Substitutions in a minibinder against a histidine-containing phosphotransfer protein

The target is a histidine-containing phosphotransfer protein from Myrtoideae, or possibly one domain of it: MAHRRLQNYIDTLKNEGIMDGEYEESRRVQSGSNLPNFMMDLINSFLRDGDNSMRELADLLSSRNVDFAKVTRAAHLIKGGGNSLGGCRVVAAARALINASLVEDKQSCETSYEQVVNEYYHFRDKLRTLYQMERAVINNESRRRG

The starting binder has 71 residues: MKTTREMIEEIVNEKLPIYSEDLRDKAIDDLMEYAEAHGGNVTPDILTQALKIILWVYHGIDLEEVEELEQ

This is the structural model for those sequences.
Amino acid sequence: MAHRRLQNYIDTLKNEGIMDGEYEESRRVQSGSNLPNFMMDLINSFLRDGDNSMRELADLLSSRNVDFAKVTRAAHLIKGGGNSLGGCRVVAAARALINASLVEDKQSCETSYEQVVNEYYHFRDKLRTLYQMERAVINNESRRRG
Amino acid sequence: MKTTREMIEEIVNEKLPIYSEDLRDKAIDDLMEYAEAHGGNVTPDILTQALKIILWVYHGIDLEEVEELEQ
Repeated sequence: MAHRRLQNYIDTLKNEGIMDGEYEESRRVQSGSNLPNFMMDLINSFLRDGDNSMRELADLLSSRNVDFAKVTRAAHLIKGGGNSLGGCRVVAAARALINASLVEDKQSCETSYEQVVNEYYHFRDKLRTLYQMERAVINNESRRRG
Repeated sequence: MKTTREMIEEIVNEKLPIYSEDLRDKAIDDLMEYAEAHGGNVTPDILTQALKIILWVYHGIDLEEVEELEQ
């Protein structure tokens, strides 16, 4: 029941184009292991790093002298985490920001950053729901009366 | 026939040729721990996915960036 609800939600997100199959590939890494909290830990790490990166990017892009190398690093952190969780729209937005930062075009970075913000917070809402569903799956599996 | 450790070493050395021996050794150890949790029955695809996640979670590394730098 809990696992069916989780899979239905994943399918909905994939049908809406918000998520790709990388989320399910990451869940396969968790499967059959002694690591029952793997997906929850991955989600928490991404949300913590993502929230911090949104603030860091805003600060970097507000500077008269933009440190484009740091913009690139922050965007790669978002891209890597998004990719591991199937956040394909976040990944695409982060890639655009990386490309803008590599050519050191501040205006393009600002435009791309706005898209990263929009996609990140949209995906974050979905990940918070996924987190609760992953917790429910673990709780249901650990409820053995023996 | 390749052992699980040989398979893991090949994946890590292929994916992280520009990284320090310390990072590669740590990644190998983490993947060996993962493989042991699965009774040693893992495929290269699963190990590669696990490596991607481990690198990102523990080291902040975007494996796609590493692959792009290596082309």

The site is mostly helical. Target V29, F38, L42, F46 and L77 offer a nonpolar surface, bordered by acidic E22 and E25, a loop around S33, and a basic patch containing R73, K79 and R95. The binder lays helix 3 across the middle, while its helix 2 meets the loop and its D62, E64 and E65 face the basic patch.

All structures and binding effects here are computed predictions, not laboratory measurements. Each mutant is built on and compared with the template, the best design so far, which is replaced only when a mutant improves on it. Residues belong to the binder unless assigned to the target.

Q49W weakens the modelled interaction. Q49, in helix 3, hydrogen-bonds to target E22 and S26 and rests against target E25 and V29. The mutant cannot be placed reliably, so its contacts are unknown, but a rigid indole may be too bulky here.

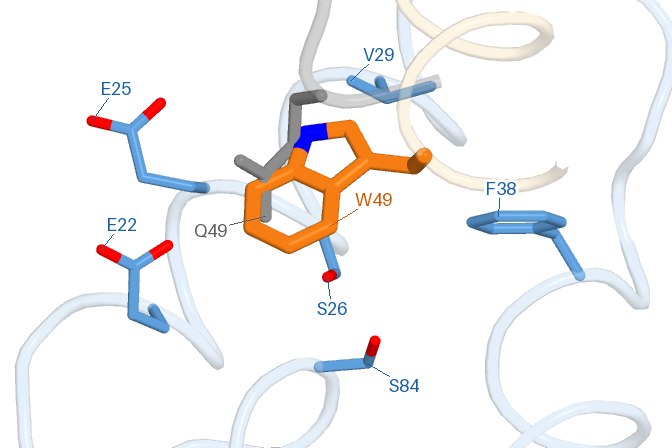
Q49W with target E22, E25, S26, V29, F38 and S84; close-ups show the old side chain in gray, the new in orange and target residues in blue. Throughout, dashed lines are the polar contacts of just the one model drawn; a bond that most other predictions lack is treated as absent in the text.

I53N is predicted to be tolerated. The helix 3 isoleucine lies against target S26, V29, F38 and L42. Asparagine keeps the contact with target F38 and hydrogen-bonds to target S26 and S84, which may repay the lost nonpolar packing.

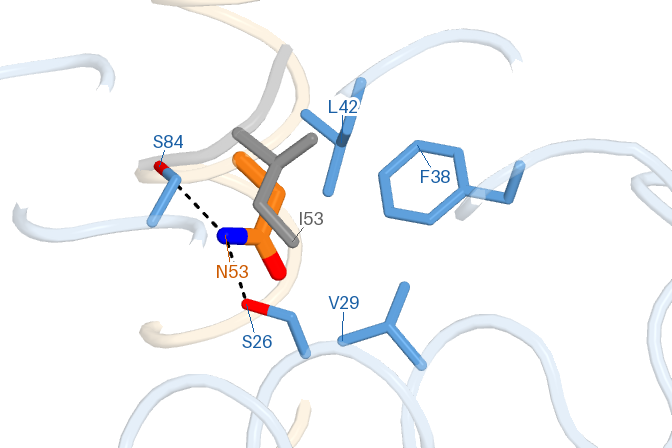
I53N with target S26, V29, F38, L42 and S84.

With D62N, predicted affinity decreases sharply. From the loop after helix 3, D62 forms a salt bridge with target K79, hydrogen-bonds to target H76 and touches target G80. The mutant yields no dependable bound structure, but since asparagine is similar in size, the missing charge is the likely cause.

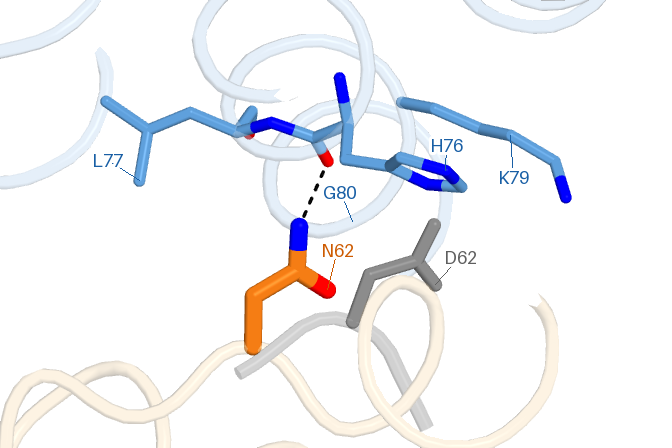
D62N with target H76, L77, K79 and G80.

V57M makes the modelled interaction much stronger and enters the template. Valine, in helix 3, only grazes target L42, whereas methionine settles against target L42 and S45, probably thanks to its longer, flexible chain. Elsewhere, Y34 gains contact with target L35, and the backbones of A37 and target N34 form a hydrogen bond.

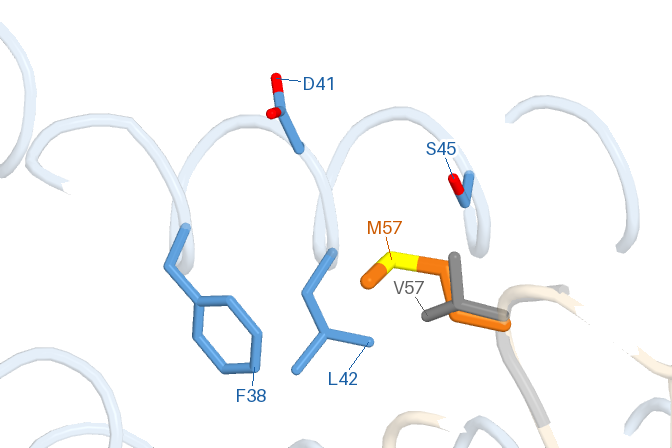
V57M with target F38, D41, L42 and S45.

H38A is superior by the score and is carried forward. The helix 2 histidine touches target G32; alanine touches target S33, as Y34 now does too, while M57 loses contact with target S45. A small side chain may let the helix fit the target loop more comfortably.

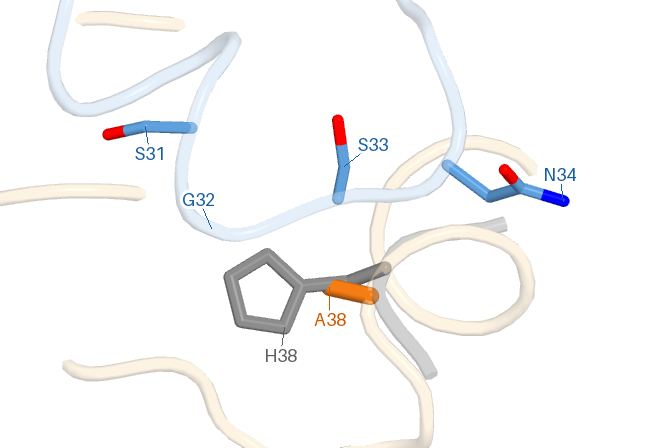
H38A with target S31, G32, S33 and N34.

Y34Q is predicted to be damaging. Glutamine preserves this helix 2 position's hydrogen bond to the backbone of target V29, but not the ring's packing against target V29, S33 and L35. I46 also moves from target R28 to V29. The aromatic surface appears to supply something the hydrogen bond alone cannot.

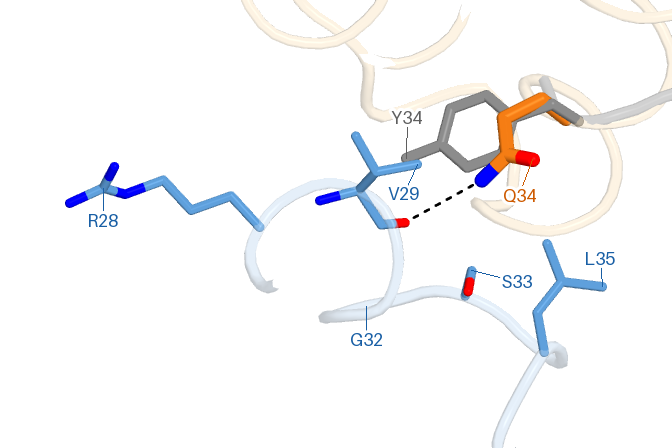
Y34Q with target R28, V29, G32, S33 and L35.

Predicted affinity increases with Y19M, which joins the template. Neither residue at this loop position makes lasting contact with the target, so the contacts do not explain the gain.

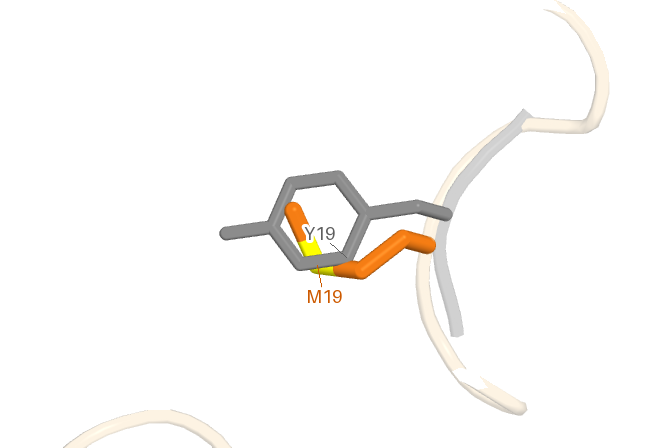
Y19M, with no target residue near enough to draw.

I46E is far inferior by the score. Isoleucine in helix 3 leans on target R28, but glutamate hardly reaches target R28 or V29, and Y34 loses contact with target L35. No salt bridge forms despite the nearby arginine, suggesting that it serves this position as a packing surface.

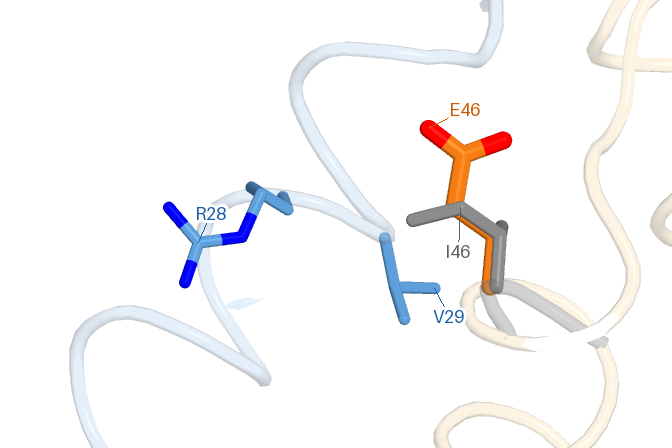
I46E with target R28 and V29.

E64N makes the modelled interaction much weaker. E64, in helix 4, forms salt bridges with target K79 and R95 and a hydrogen bond with target N83. The shorter, neutral asparagine merely brushes target K79 and N83, and E65 loses its salt bridge to target R73. The penalty plausibly comes from losing these contacts with nothing in return.

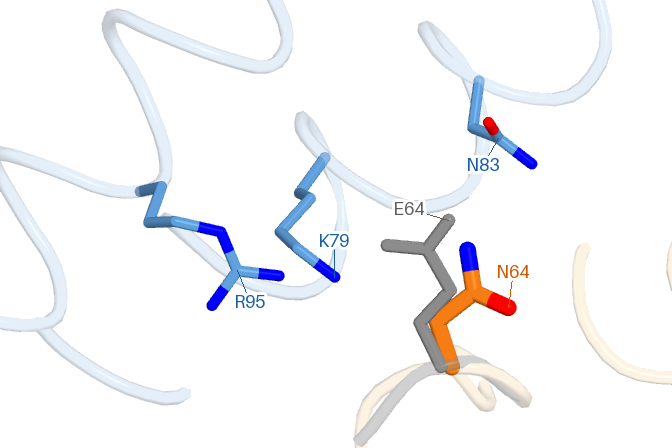
E64N with target K79, N83 and R95.

D62K is predicted to be highly damaging. Lysine keeps none of the aspartate's contacts with target H76, K79 and G80, and the salt bridges from E64 to target K79 and from E65 to target R73 also disappear. Together with D62N, this suggests that the basic patch favors a negative charge at position 62.

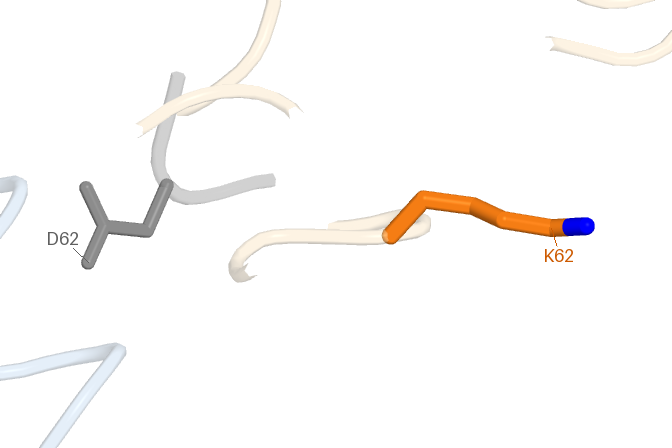
D62K, with the old binder superimposed on the new pose and no target residue near enough to draw.

P17A/I54L is predicted to be advantageous, and both substitutions are kept. Loop position 17 has no stable target contact before or after. In helix 3, leucine reaches target F38, whereas I54 has no regular partner on the target. The added nonpolar contact could help, but neither substitution is tested alone.

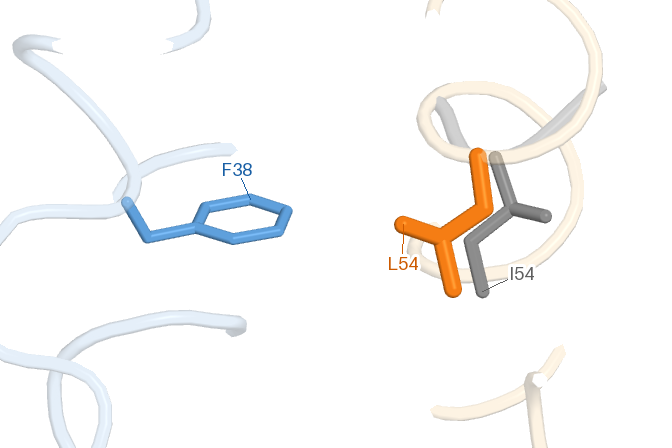
I54L with target F38.

With Y34F/W56R, predicted affinity decreases steeply. W56, in helix 3, nestles among target L42, S45, F46, L77, G80 and G81 and hydrogen-bonds to the backbone of target L77. Arginine instead pairs with target E22 and touches target G80 and N83, and the binder shifts. F34 still makes nonpolar contacts but lacks the hydroxyl that bonds to the backbone of target V29. This mutant alone cannot apportion the loss.

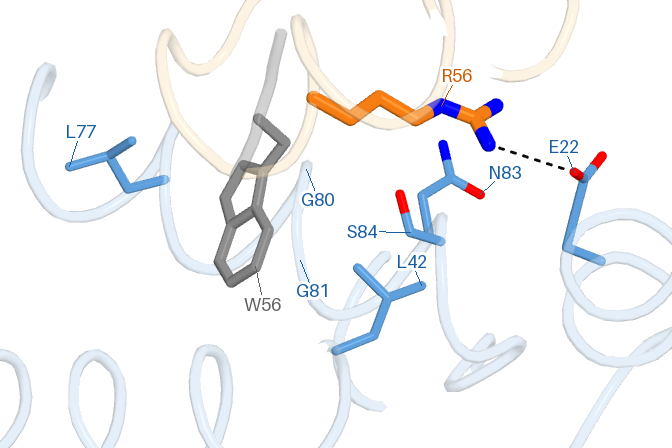
W56R in the double mutant, with target E22, L42, L77, G80, G81, N83 and S84.

A38N/M57E is markedly inferior by the score. Unlike alanine, N38 hydrogen-bonds to the backbone of target G32 and S33, while E57 trades packing against target L42 for a hydrogen bond to target S45. A charge beside a nonpolar surface may be costly, as may a larger residue at 38; the effects are not separated.

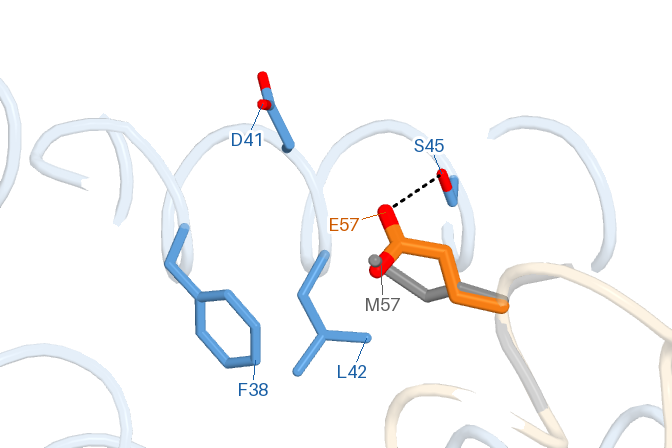
M57E with target F38, D41, L42 and S45.

W56Y leaves predicted affinity essentially unchanged, so tryptophan stays. Tyrosine covers target L42, F46, L77, G80 and G81 and hydrogen-bonds to target D49 in place of the target L77 backbone. Another aromatic ring bearing a hydrogen-bond donor seems able to do the same job.

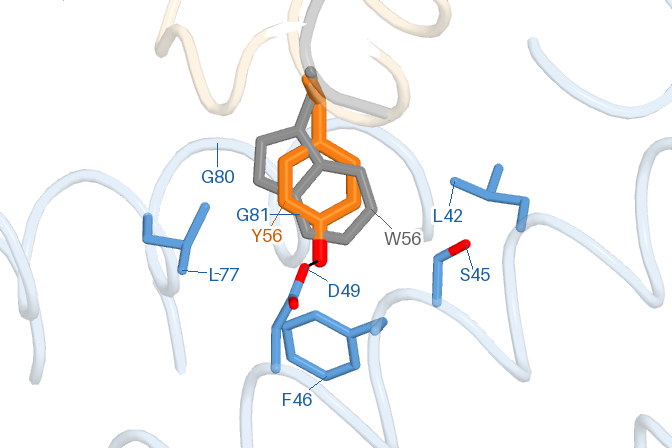
W56Y with target L42, S45, F46, D49, L77, G80 and G81.

Q49R is predicted to be tolerated, without improving on the template. Arginine replaces the hydrogen bonds to target E22 and S26 with a salt bridge to target E22, and D45 pairs with target R28. Positions 49 and 50 both lose contact with target V29, so gains and losses may cancel.

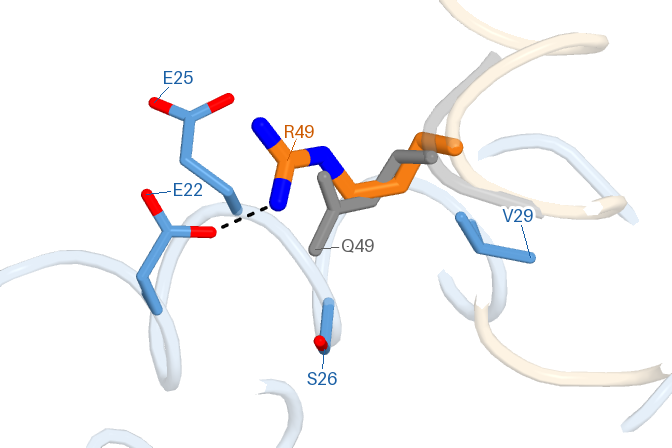
Q49R with target E22, E25, S26 and V29.

E64L leaves the modelled interaction about as strong as before. Leucine gives up the salt bridge to target K79 and packs against target N83, which now hydrogen-bonds to K52 instead. Charge at 64 thus appears dispensable when other contacts compensate, which may be what E64N lacks.

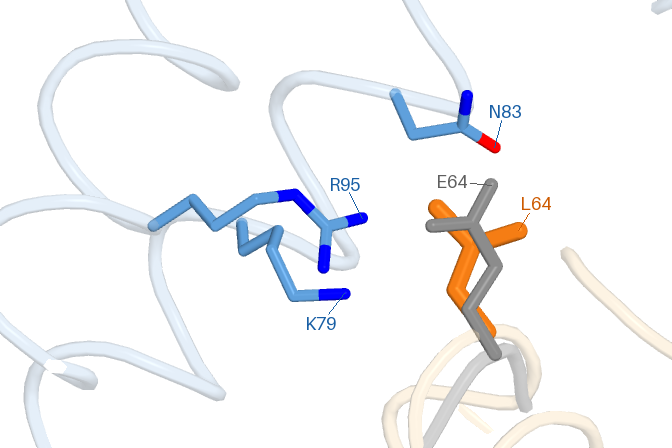
E64L with target K79, N83 and R95.

W56E decreases predicted affinity. Glutamate hydrogen-bonds to target N83 and S84 and, backbone to backbone, to target G81, but abandons target L42, F46 and L77. The binder shifts, breaking the hydrogen bonds of Y34 and A37 to the target. The new polar contacts apparently cannot replace the ring.

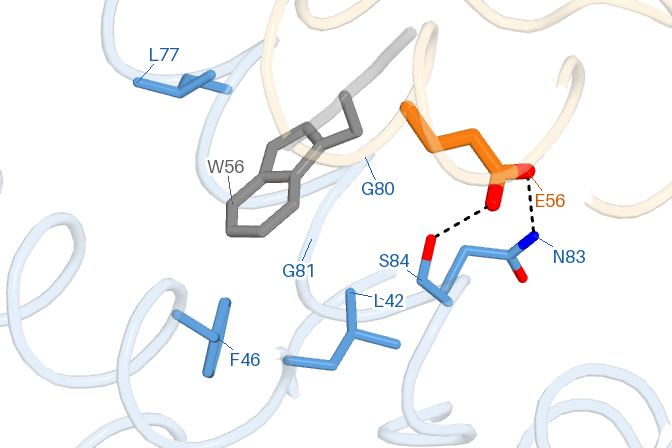
W56E with target L42, F46, L77, G80, G81, N83 and S84.

W56R alone greatly weakens the modelled interaction. Arginine again leaves the tryptophan's nonpolar partners for a salt bridge with target E22, and the binder moves. This substitution suffices for a large loss without Y34F, supporting a preference for an aromatic ring at 56.

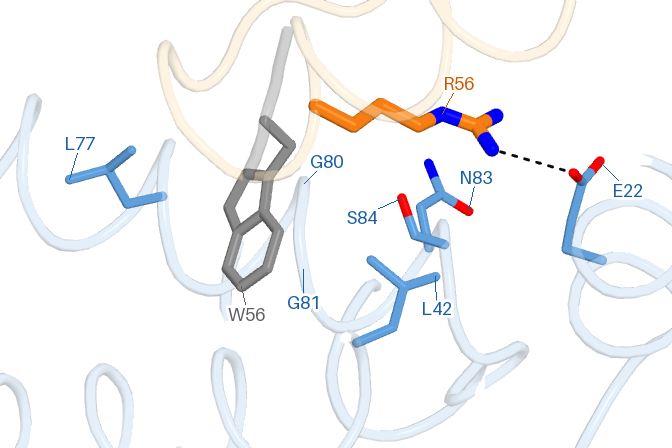
W56R with target E22, L42, L77, G80, G81, N83 and S84.

G39N/Q49H is about level with the template by the score and is not kept. Loop position 39 makes no persistent target contact in either form. Histidine still touches target E25 but loses the glutamine's hydrogen bonds, and D45 approaches the like charge of target E25. Unless G39N compensates, those bonds seem to matter little.

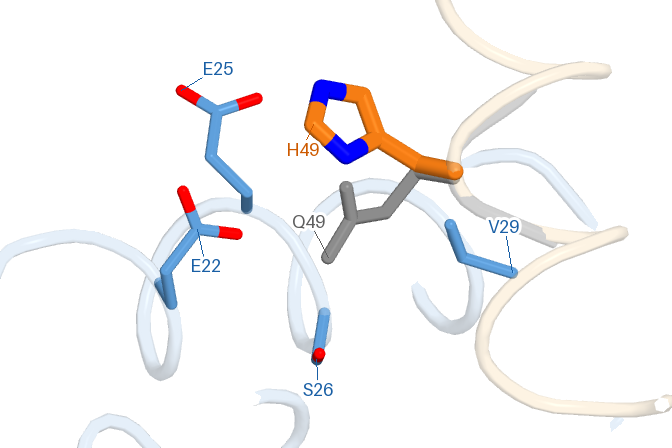
Q49H with target E22, E25, S26 and V29.

The best design carries P17A/Y19M/H38A/I54L/V57M, has a confidently predicted interface and is far superior to the start by the score: MKTTREMIEEIVNEKLAIMSEDLRDKAIDDLMEYAEAAGGNVTPDILTQALKILLWMYHGIDLEEVEELEQ

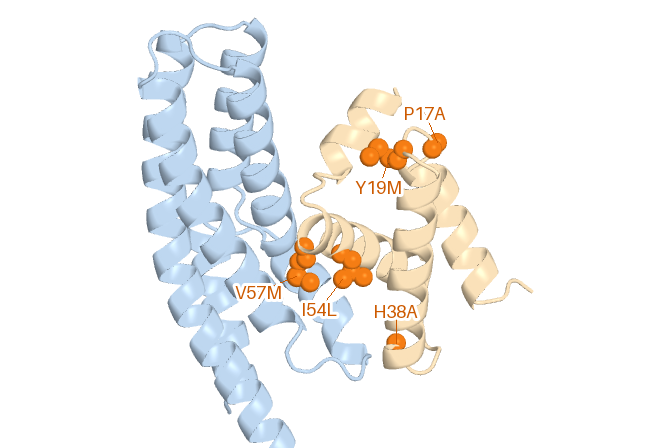
The final complex, with the target in pale blue, the binder in pale orange and side chains that differ from the start as orange spheres.

Against this target, the predictions favor a nonpolar face on helix 3: tryptophan or tyrosine at 56 against target L42, F46 and L77, methionine at 57 reaching target L42, and isoleucine at 46 against target R28. Beside it, they favor aspartate at 62 for target H76 and K79, and tyrosine at 34 with a small alanine at 38 for the target loop. Leucine at 54 is supported only together with P17A, and methionine at 19 helps for no evident reason.

Other positions allow more choice in the predictions: 53 accepts asparagine, 64 accepts glutamate or leucine, and 49 accepts arginine or, alongside G39N, histidine. They disfavor a charged residue at 56, loss or reversal of the charge at 62, glutamate at 46, glutamine at 34, tryptophan at 49 and asparagine at 64. In particular, they favor keeping the aromatic packing at 56 over exchanging it for more hydrogen bonds or a salt bridge.